# Fitting a nanobody to a plant BAG domain

The target, a BAG domain-containing protein from Pentapetalae: MQAFAKRFGAVQNDRGKRKDFSPQDAALLIQINFRAYLIRRSKALRVLRELAVAKSKLKEIRAQFNNFSYQPHVARDAEERQRFSEKIIVLLLTVDAIEVR

The starting nanobody: QVQLQESGGGLVQAGGSLTLSCAVSGLNIDDYIFGWFRQAPGKEREFVAAILIRKGRAYYTDSVKGRFTISRDNAKNTVFLQMNSLKPEDTAVYYCAAQDIYRNPARLVTGRPDYWGQGTQVTVSS

Here is the predicted structure of the unmutated complex.
Amino acid sequence: MQAFAKRFGAVQNDRGKRKDFSPQDAALLIQINFRAYLIRRSKALRVLRELAVAKSKLKEIRAQFNNFSYQPHVARDAEERQRFSEKIIVLLLTVDAIEVR
Amino acid sequence: QVQLQESGGGLVQAGGSLTLSCAVSGLNIDDYIFGWFRQAPGKEREFVAAILIRKGRAYYTDSVKGRFTISRDNAKNTVFLQMNSLKPEDTAVYYCAAQDIYRNPARLVTGRPDYWGQGTQVTVSS
Repeated sequence: MQAFAKRFGAVQNDRGKRKDFSPQDAALLIQINFRAYLIRRSKALRVLRELAVAKSKLKEIRAQFNNFSYQPHVARDAEERQRFSEKIIVLLLTVDAIEVR
Repeated sequence: QVQLQESGGGLVQAGGSLTLSCAVSGLNIDDYIFGWFRQAPGKEREFVAAILIRKGRAYYTDSVKGRFTISRDNAKNTVFLQMNSLKPEDTAVYYCAAQDIYRNPARLVTGRPDYWGQGTQVTVSS
């Protein structure tokens, strides 16, 4: 209890005595908090970028699906169907991996 | 150093079952996506199944859905592929693969993971 007041405040523990919070102590606290904020911000920005990439891939898959419907000989190709299915798996796995980070 | 060692391959009759194991050393599987790939003679290596270890969520290529099950045992640091109702077209060398969830997890499914095992032969006779 009293260690906090002695450590961080101009608030007196004893009546005739003040201990000021030094400019160096204030600067250190600001620096620590700002570093923590930058780490949280960097993680959030990375997640948003990865979701934007997933959204872009969804647009690409949607465009390929529309093209696939207009090219029926390609729709019968087992290798092309497998590649299309793998693109869907990539999207699902990417979103799920982001969620567990 | 990371090692992925597959085991459990062999010769089996059509309709039979096999369980493949991938014993992992040098990493904690919980930070990874694991997968199985297979390569038949003269063919490209193809995706079979993946598991996101933290969720236990599995993903399968269409030709194996309902027949194959990928699973993990975190205590043994091991990933499994249970293969049921085996067909001659399942004959291939099966490879275990691993990809860090923090480093482009899509690399697993696209056949460019950070780590590969050496493979185990599965032969299904008619």

The site is mostly helical. It runs from target Gln82 to Val100, continues to Arg101 in a loop, and takes in Arg46, Val53 and Lys57. The nanobody meets it with its binding loops (CDRs) and some framework. Numbering is sequential along each chain, not an antibody scheme.

All structures and outcomes here come from computation, and none has been verified by measurement. Each round makes substitutions in the incumbent, the best nanobody so far, and is judged against it.

## CDR2 and the end of the target helix

Round 1: what does Leu52Phe + Arg54Leu + Arg57Gly do? Leu52 rests on target Asp96, Ala97 and Val100. Arg54 lies against target Val100 and hydrogen-bonds to its backbone, while Arg57 forms a salt bridge with target Asp96.

Prediction: computed binding goes down sharply, and the model cannot place the nanobody reliably. Losing both arginines' polar contacts while enlarging position 52 may be too much at once.

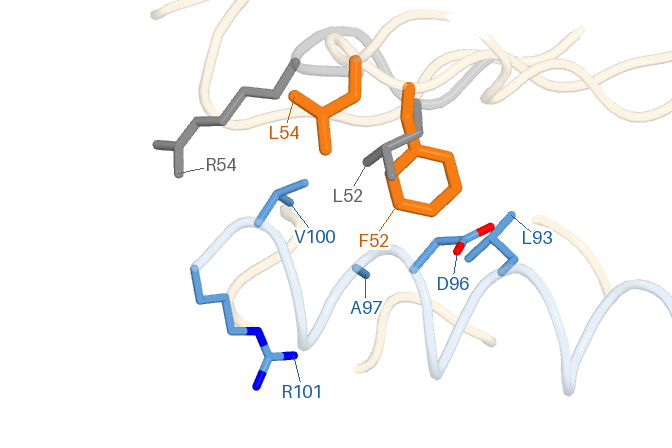
Leu52Phe and Arg54Leu overlaid on the earlier pose near target Asp96 and Val100, with old side chains gray, new ones orange and target residues blue. Only one of the repeated predictions is pictured each time, with dashes for its possible hydrogen bonds; the text follows the consensus of the predictions, so the two can differ.

Round 2: how about Arg54Met + Arg57His + Ile101Asp? The same arginines are replaced, along with Ile101, whose backbone hydrogen-bonds to target Arg101.

Prediction: computed binding is about level, and the incumbent stays. Met54 still covers target Val100, His57 hydrogen-bonds to target Asp96, and Asp101 has no stable partner. Neither arginine seems indispensable, perhaps because the replacements do similar jobs.

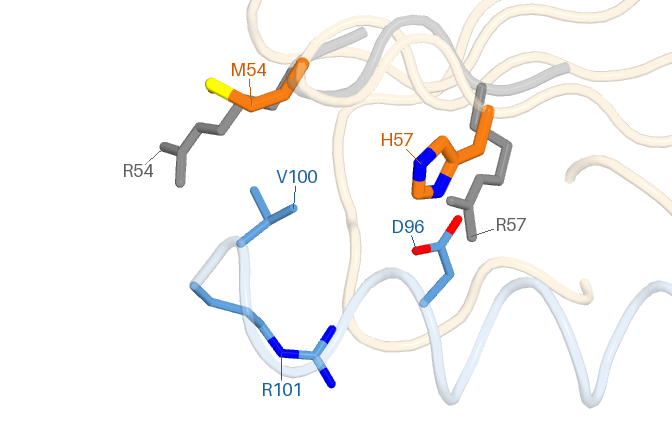
Arg54Met and Arg57His beside target Asp96, Val100 and Arg101.

Round 3: what follows from Arg57Tyr + Tyr59Lys + Tyr102Trp? Arg57 pairs with target Asp96, and Tyr102 leans on target Arg101. Tyr59 spans target Ile89, Leu92 and Leu93 and hydrogen-bonds to Asp96.

Prediction: the variant is far inferior by the score, with no dependable pose. A charged lysine is plausibly a poor cover for three hydrophobic side chains, though any of the substitutions could contribute.

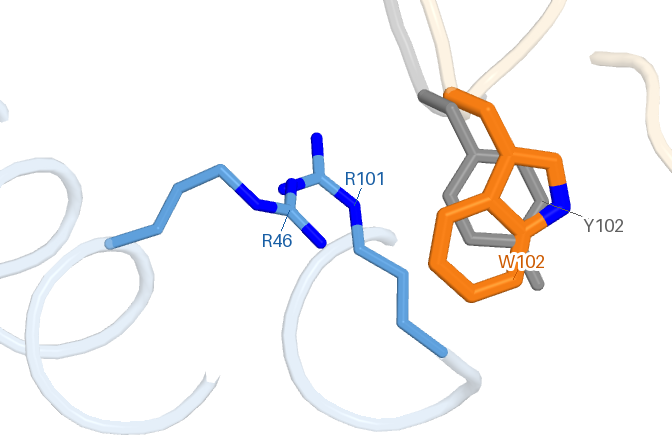
Tyr102Trp overlaid on the earlier pose near target Arg46 and Arg101.

Round 4: where does Ala50Tyr + Arg54Gly + Tyr59Phe lead? Ala50 only grazes target Leu93, Arg54 holds target Val100, and Tyr59 offers its hydroxyl to target Asp96.

Prediction: a steep fall in predicted affinity, and an uncertain placement. Phenylalanine lacks that hydroxyl, glycine has no side chain to pack, and Tyr50 may crowd the helix. These effects cannot be separated.

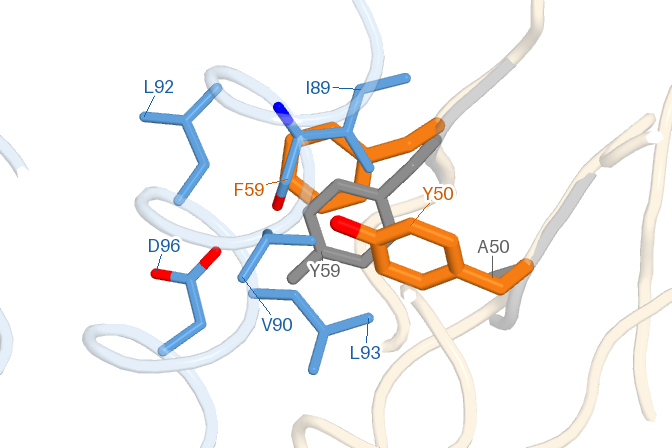
Tyr59Phe and Ala50Tyr overlaid on the earlier pose near target Ile89, Leu93 and Asp96.

## CDR3 and its surroundings

Round 5: what comes of Asn104Asp + Pro105Ile + Ala106Glu? Asn104 has no stable partner, Pro105 sits on target Leu93 and Ala97, and Ala106 brushes target Val90, Leu93 and Thr94.

Prediction: computed binding goes up, making this the incumbent. Ile105 contacts target Leu93 and Thr94, while Glu106 lies against target Val90 and forms a salt bridge with target Lys57. Asp104 makes no lasting contact here. Fuller packing and complementary charge may both help.

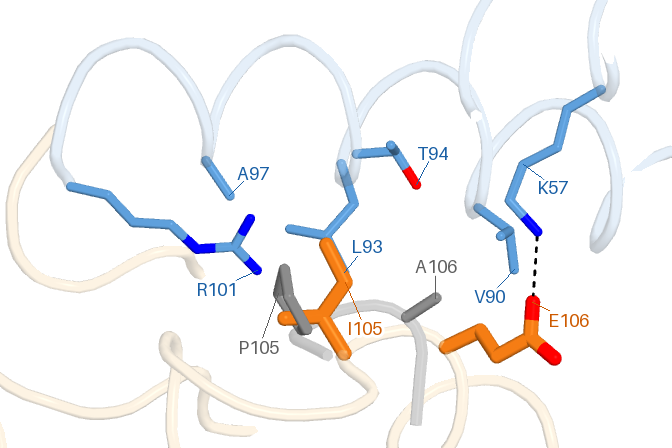
Pro105Ile and Ala106Glu among target Lys57, Val90, Leu93 and Thr94.

Round 6: what does Glu106Leu do alone? The glutamate touches target Val90 and pairs with target Lys57.

Prediction: computed binding goes down a long way, and no trustworthy pose emerges. Leucine cannot form the salt bridge, but its shape may also suit this version of the loop poorly. Without a pose, the cause stays open.

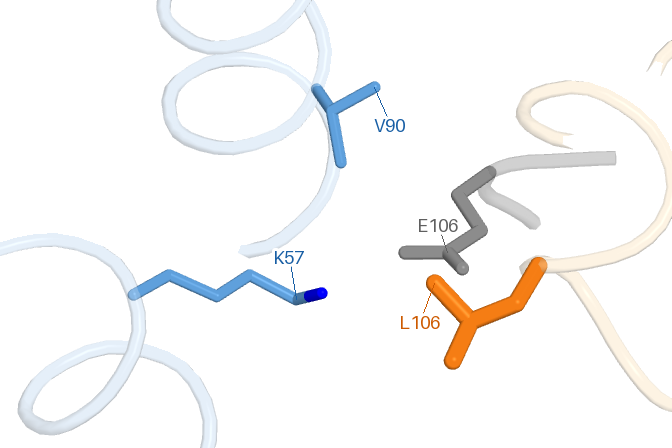
Glu106Leu overlaid on the earlier pose near target Lys57 and Val90.

Round 7: how does Leu52Asn + Arg57Tyr + Tyr102Gln fare? Leu52 touches target Asp96 and Val100, Arg57 pairs with target Asp96, and Tyr102 rests on target Arg101.

Prediction: it is inferior by the score. Asn52 and Tyr57 touch only target Asp96, and Gln102 finds no regular partner. The nanobody's Arg54 also lets go of target Val100, and its Lys55 loses a salt bridge to target Asp96. A looser hold on the helix end is the likely cost.

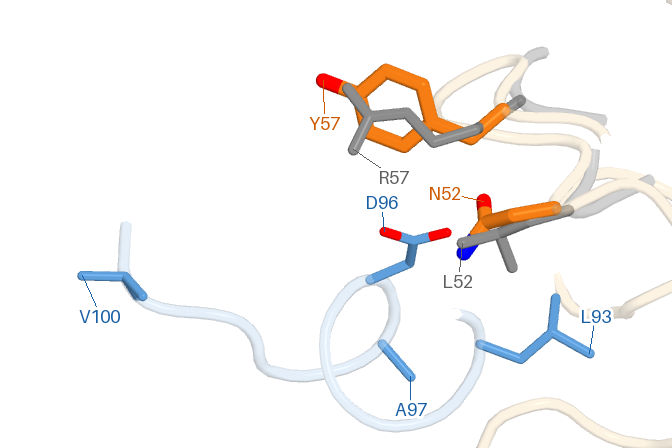
Leu52Asn and Arg57Tyr near target Asp96, Ala97 and Val100.

Round 8: what is the effect of Gln99Leu? The nanobody's Gln99 has no consistent contact with the target.

Prediction: computed binding goes up, and the variant becomes the incumbent. Leu99 makes no steady contact either. Elsewhere, Arg103 gains a backbone hydrogen bond to target Arg101, framework Glu46 and Phe47 engage target Gln82 and Glu86 respectively, and Ile33 leaves target Leu93. The benefit is probably indirect, perhaps through how CDR3 sits.

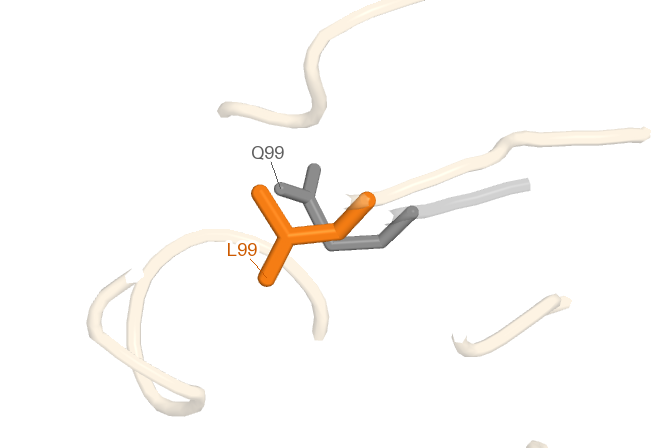
Gln99Leu, with no target residue close enough to draw.

Round 9: what happens with Ile101Leu + Arg103Leu + Val109Pro? Ile101 and Arg103 both hydrogen-bond through their backbones to target Arg101, and Val109 lies on target Glu86 and Val90.

Prediction: much lower predicted affinity, with the binding mode unresolved. Leucines could in principle keep backbone bonds, so one suspect is proline, which restricts the backbone and may reshape the loop.

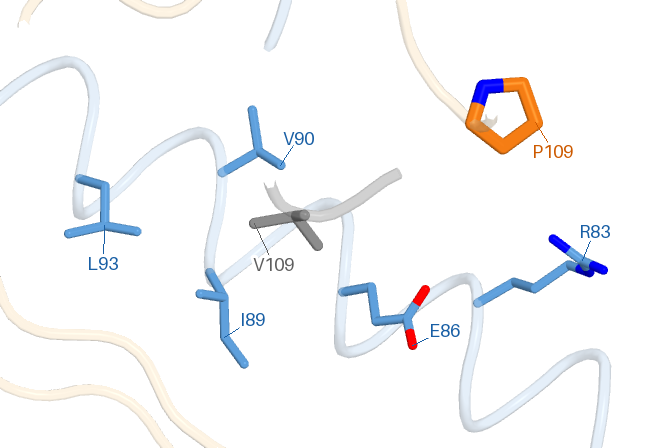
Val109Pro overlaid on the earlier pose near target Glu86, Ile89 and Val90.

## Both loops along the helix face

Round 10: what does Ala50Leu + Arg54Asn + Tyr102Arg bring? Ala50 skims target Leu93, Arg54 packs and hydrogen-bonds at target Val100, and Tyr102 lies against target Arg101.

Prediction: the variant is far inferior by the score. Leu50 reaches target Leu93, but Asn54 touches target Val100 without the hydrogen bond, and Arg102 hardly meets target Arg101. Glu106 also leaves target Val90. Replacing an aromatic ring with a positive charge near an arginine may be part of the cost.

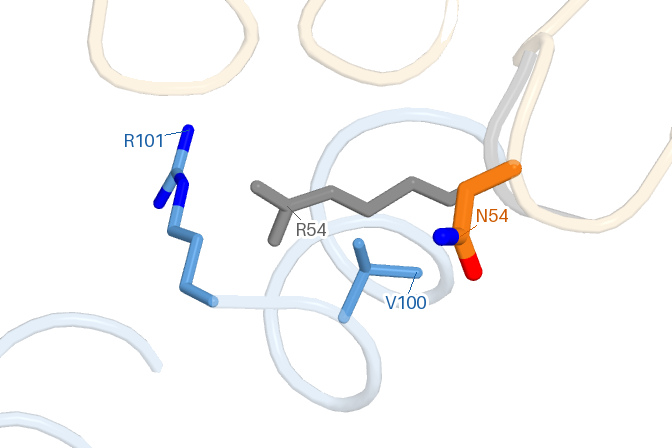
Arg54Asn beside target Val100 and Arg101.

Round 11: and Tyr59Ala + Ile105Asp + Glu106Phe? Tyr59 covers target Ile89, Leu92 and Leu93, and Ile105 covers target Leu93, Thr94 and Ala97. Glu106 touches target Val90 and pairs with target Lys57, though it sits near the like-charged target Glu60.

Prediction: computed binding goes down heavily, leaving no reliable pose. Alanine and aspartate probably strip hydrophobic cover from both sides of target Leu93.

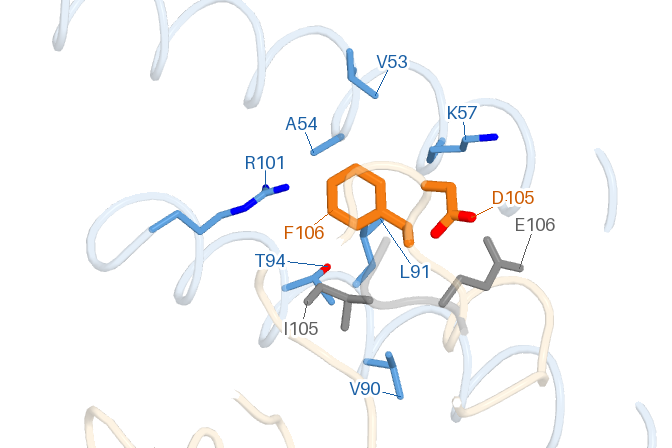
Glu106Phe and Ile105Asp near target Lys57, Val90 and Thr94.

Round 12: what results from Leu52Arg + Asp104Trp + Val109Lys? Leu52 contacts target Asp96 and Val100, and Val109 contacts target Glu86 and Val90. In this incumbent, Asp104 has a salt bridge to target Lys57.

Prediction: a large fall in predicted affinity, and the model settles on no placement. Long, charged side chains may fit badly against the target's valines, even with acids nearby, and tryptophan cannot keep the salt bridge.

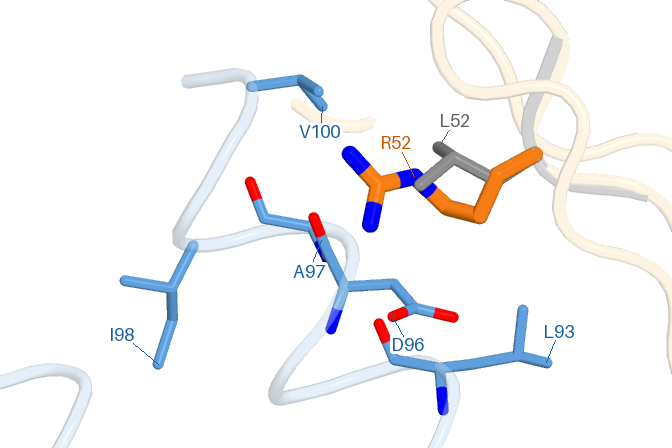
Leu52Arg overlaid on the earlier pose near target Asp96, Ala97 and Val100.

Round 13: how does Arg54Phe + Tyr59Met + Glu106Gln compare? Besides packing, each old residue makes a polar link: Arg54 to the backbone of target Val100, Tyr59 to target Asp96, and Glu106 to target Lys57.

Prediction: computed binding goes down. All three replacements keep their packing partners but lose those links, and some framework contacts lapse too. Packing alone seems not to compensate here.

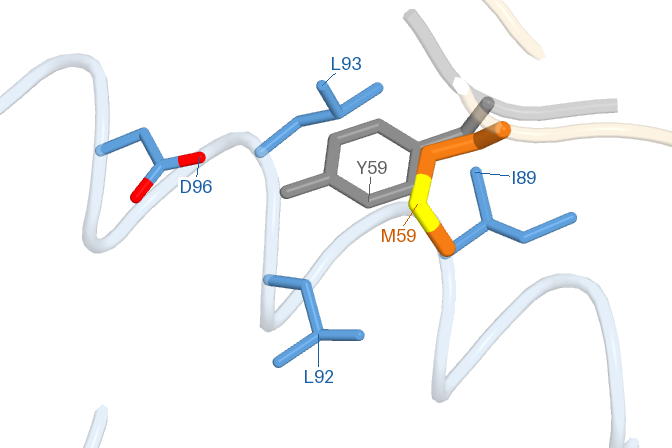
Tyr59Met against target Ile89, Leu92, Leu93 and Asp96.

Round 14: what about Leu52Lys + Lys55Tyr + Glu106Ile? Leu52 and Lys55 both touch target Asp96 and Val100, and Lys55 forms salt bridges with target Asp96 and Glu99. Glu106 contacts target Lys57 and Val90.

Prediction: the design is far inferior by the score, and its pose is in doubt. Moving the lysine from beside two acids into a packing position could be responsible, but no substitution is tested alone.

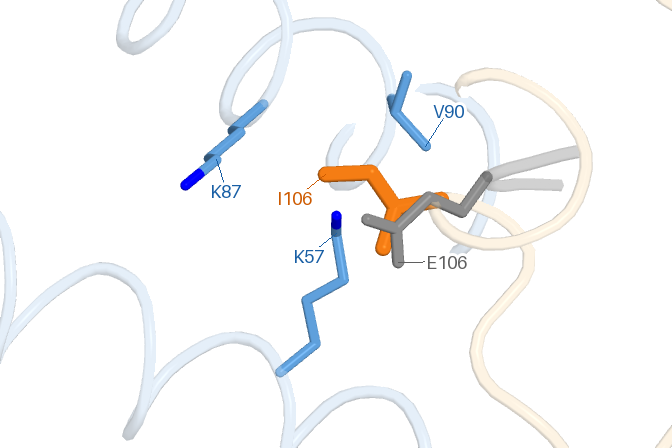
Glu106Ile near target Lys57, Lys87 and Val90.

Round 15: what does Tyr59Trp + Tyr102Ile + Ile105Gly change? Tyr59 and Ile105 flank target Leu93, while Tyr102 rests on target Arg101.

Prediction: far lower predicted affinity, without a credible pose. Tryptophan may be too bulky for the tyrosine's place, and glycine gives up packing while making the loop more flexible.

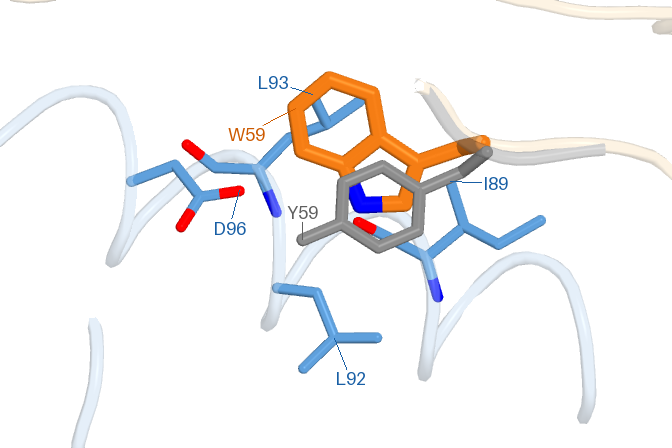
Tyr59Trp overlaid on the earlier pose near target Ile89, Leu92, Leu93 and Asp96.

## CDR3 from position 103 to 107

Round 16: where does Ile105Pro + Glu106Ile + Arg107Tyr land? Ile105 lies on target Leu93, Thr94 and Ala97. Glu106 touches target Val90, pairs with target Lys57 and sits near target Glu60. Arg107 has no stable partner.

Prediction: computed binding goes up, and this becomes the incumbent. The restored Pro105 contacts target Leu93 and Thr94, Ile106 sits on target Val90, and Tyr107 has no steady contact. So the salt bridge from 106 is dispensable in this setting, where Asp104 pairs with target Lys57. Proline may stiffen the loop, and isoleucine avoids repulsion from target Glu60. Since Ile106 also appears in round 14, and the similar Leu106 in round 6, context evidently matters.

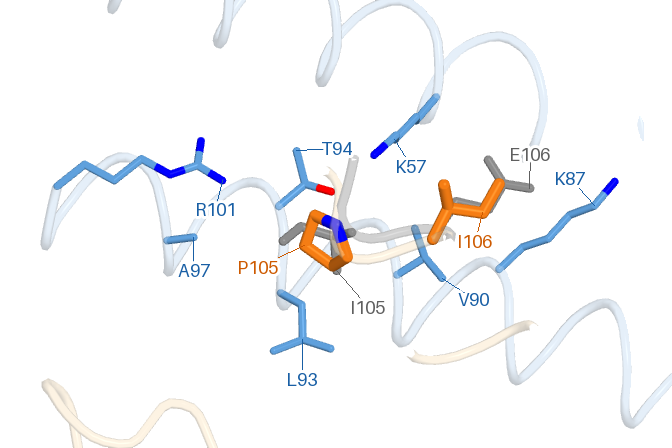
Ile105Pro and Glu106Ile near target Lys57, Val90, Leu93 and Thr94.

Round 17: what does Arg103Asp do? Arg103 hydrogen-bonds to target Arg101 through its backbone.

Prediction: computed binding is essentially unchanged, and the incumbent stays. Asp103 keeps the same bond, which probably explains why reversing the charge matters so little.

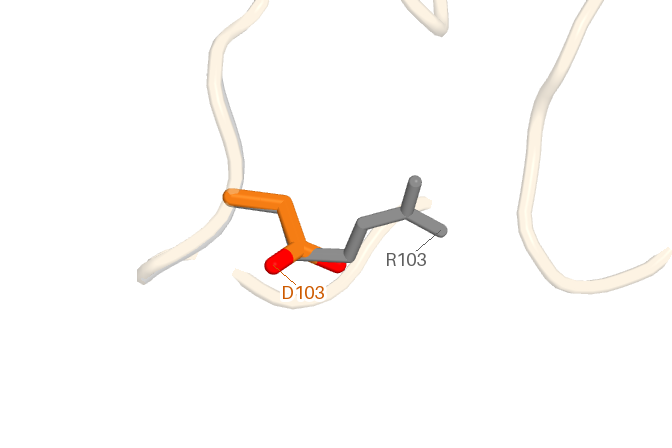
Arg103Asp, with no target residue near enough to show.

## What this target wants

The best design comes from round 16 and carries Gln99Leu + Asn104Asp + Ala106Ile + Arg107Tyr relative to the start. Its predicted affinity is much higher, and its interface is modelled with confidence.

Its sequence: QVQLQESGGGLVQAGGSLTLSCAVSGLNIDDYIFGWFRQAPGKEREFVAAILIRKGRAYYTDSVKGRFTISRDNAKNTVFLQMNSLKPEDTAVYYCAALDIYRDPIYLVTGRPDYWGQGTQVTVSS

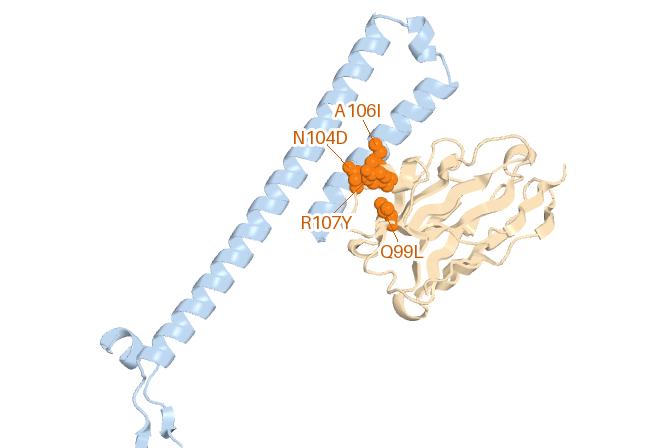
The final complex, with the target pale blue, the nanobody pale orange and side chains that differ from the start as orange spheres.

The predictions favor hydrophobic cover along the target helix: Phe47 on target Ile89, Tyr59 across target Ile89, Leu92 and Leu93, Pro105 on target Leu93 and Thr94, and Ile106 and Val109 on target Val90. Tyrosine at 59 also hydrogen-bonds to target Asp96. Every variant replacing it is inferior by the score, although each carries other substitutions.

Around that patch, they favor complementary polar groups. Lys55 meets target Asp96 and Glu99, position 57 offers Asp96 a positive charge or hydrogen-bond donor, and Asp104 meets target Lys57. At the helix end, Leu52 and a long side chain at 54 cover target Val100, while Tyr102 and the backbone at 101 and 103 hold target Arg101. Leucine at 99 is favored despite making no steady contact.

The combinations to avoid, by these predictions, put charge at packing positions 52, 59, 102, 105 or 109, bulk at 50, or glycine in place of a contacting side chain. Position 106 is best judged together with its neighbors in the loop.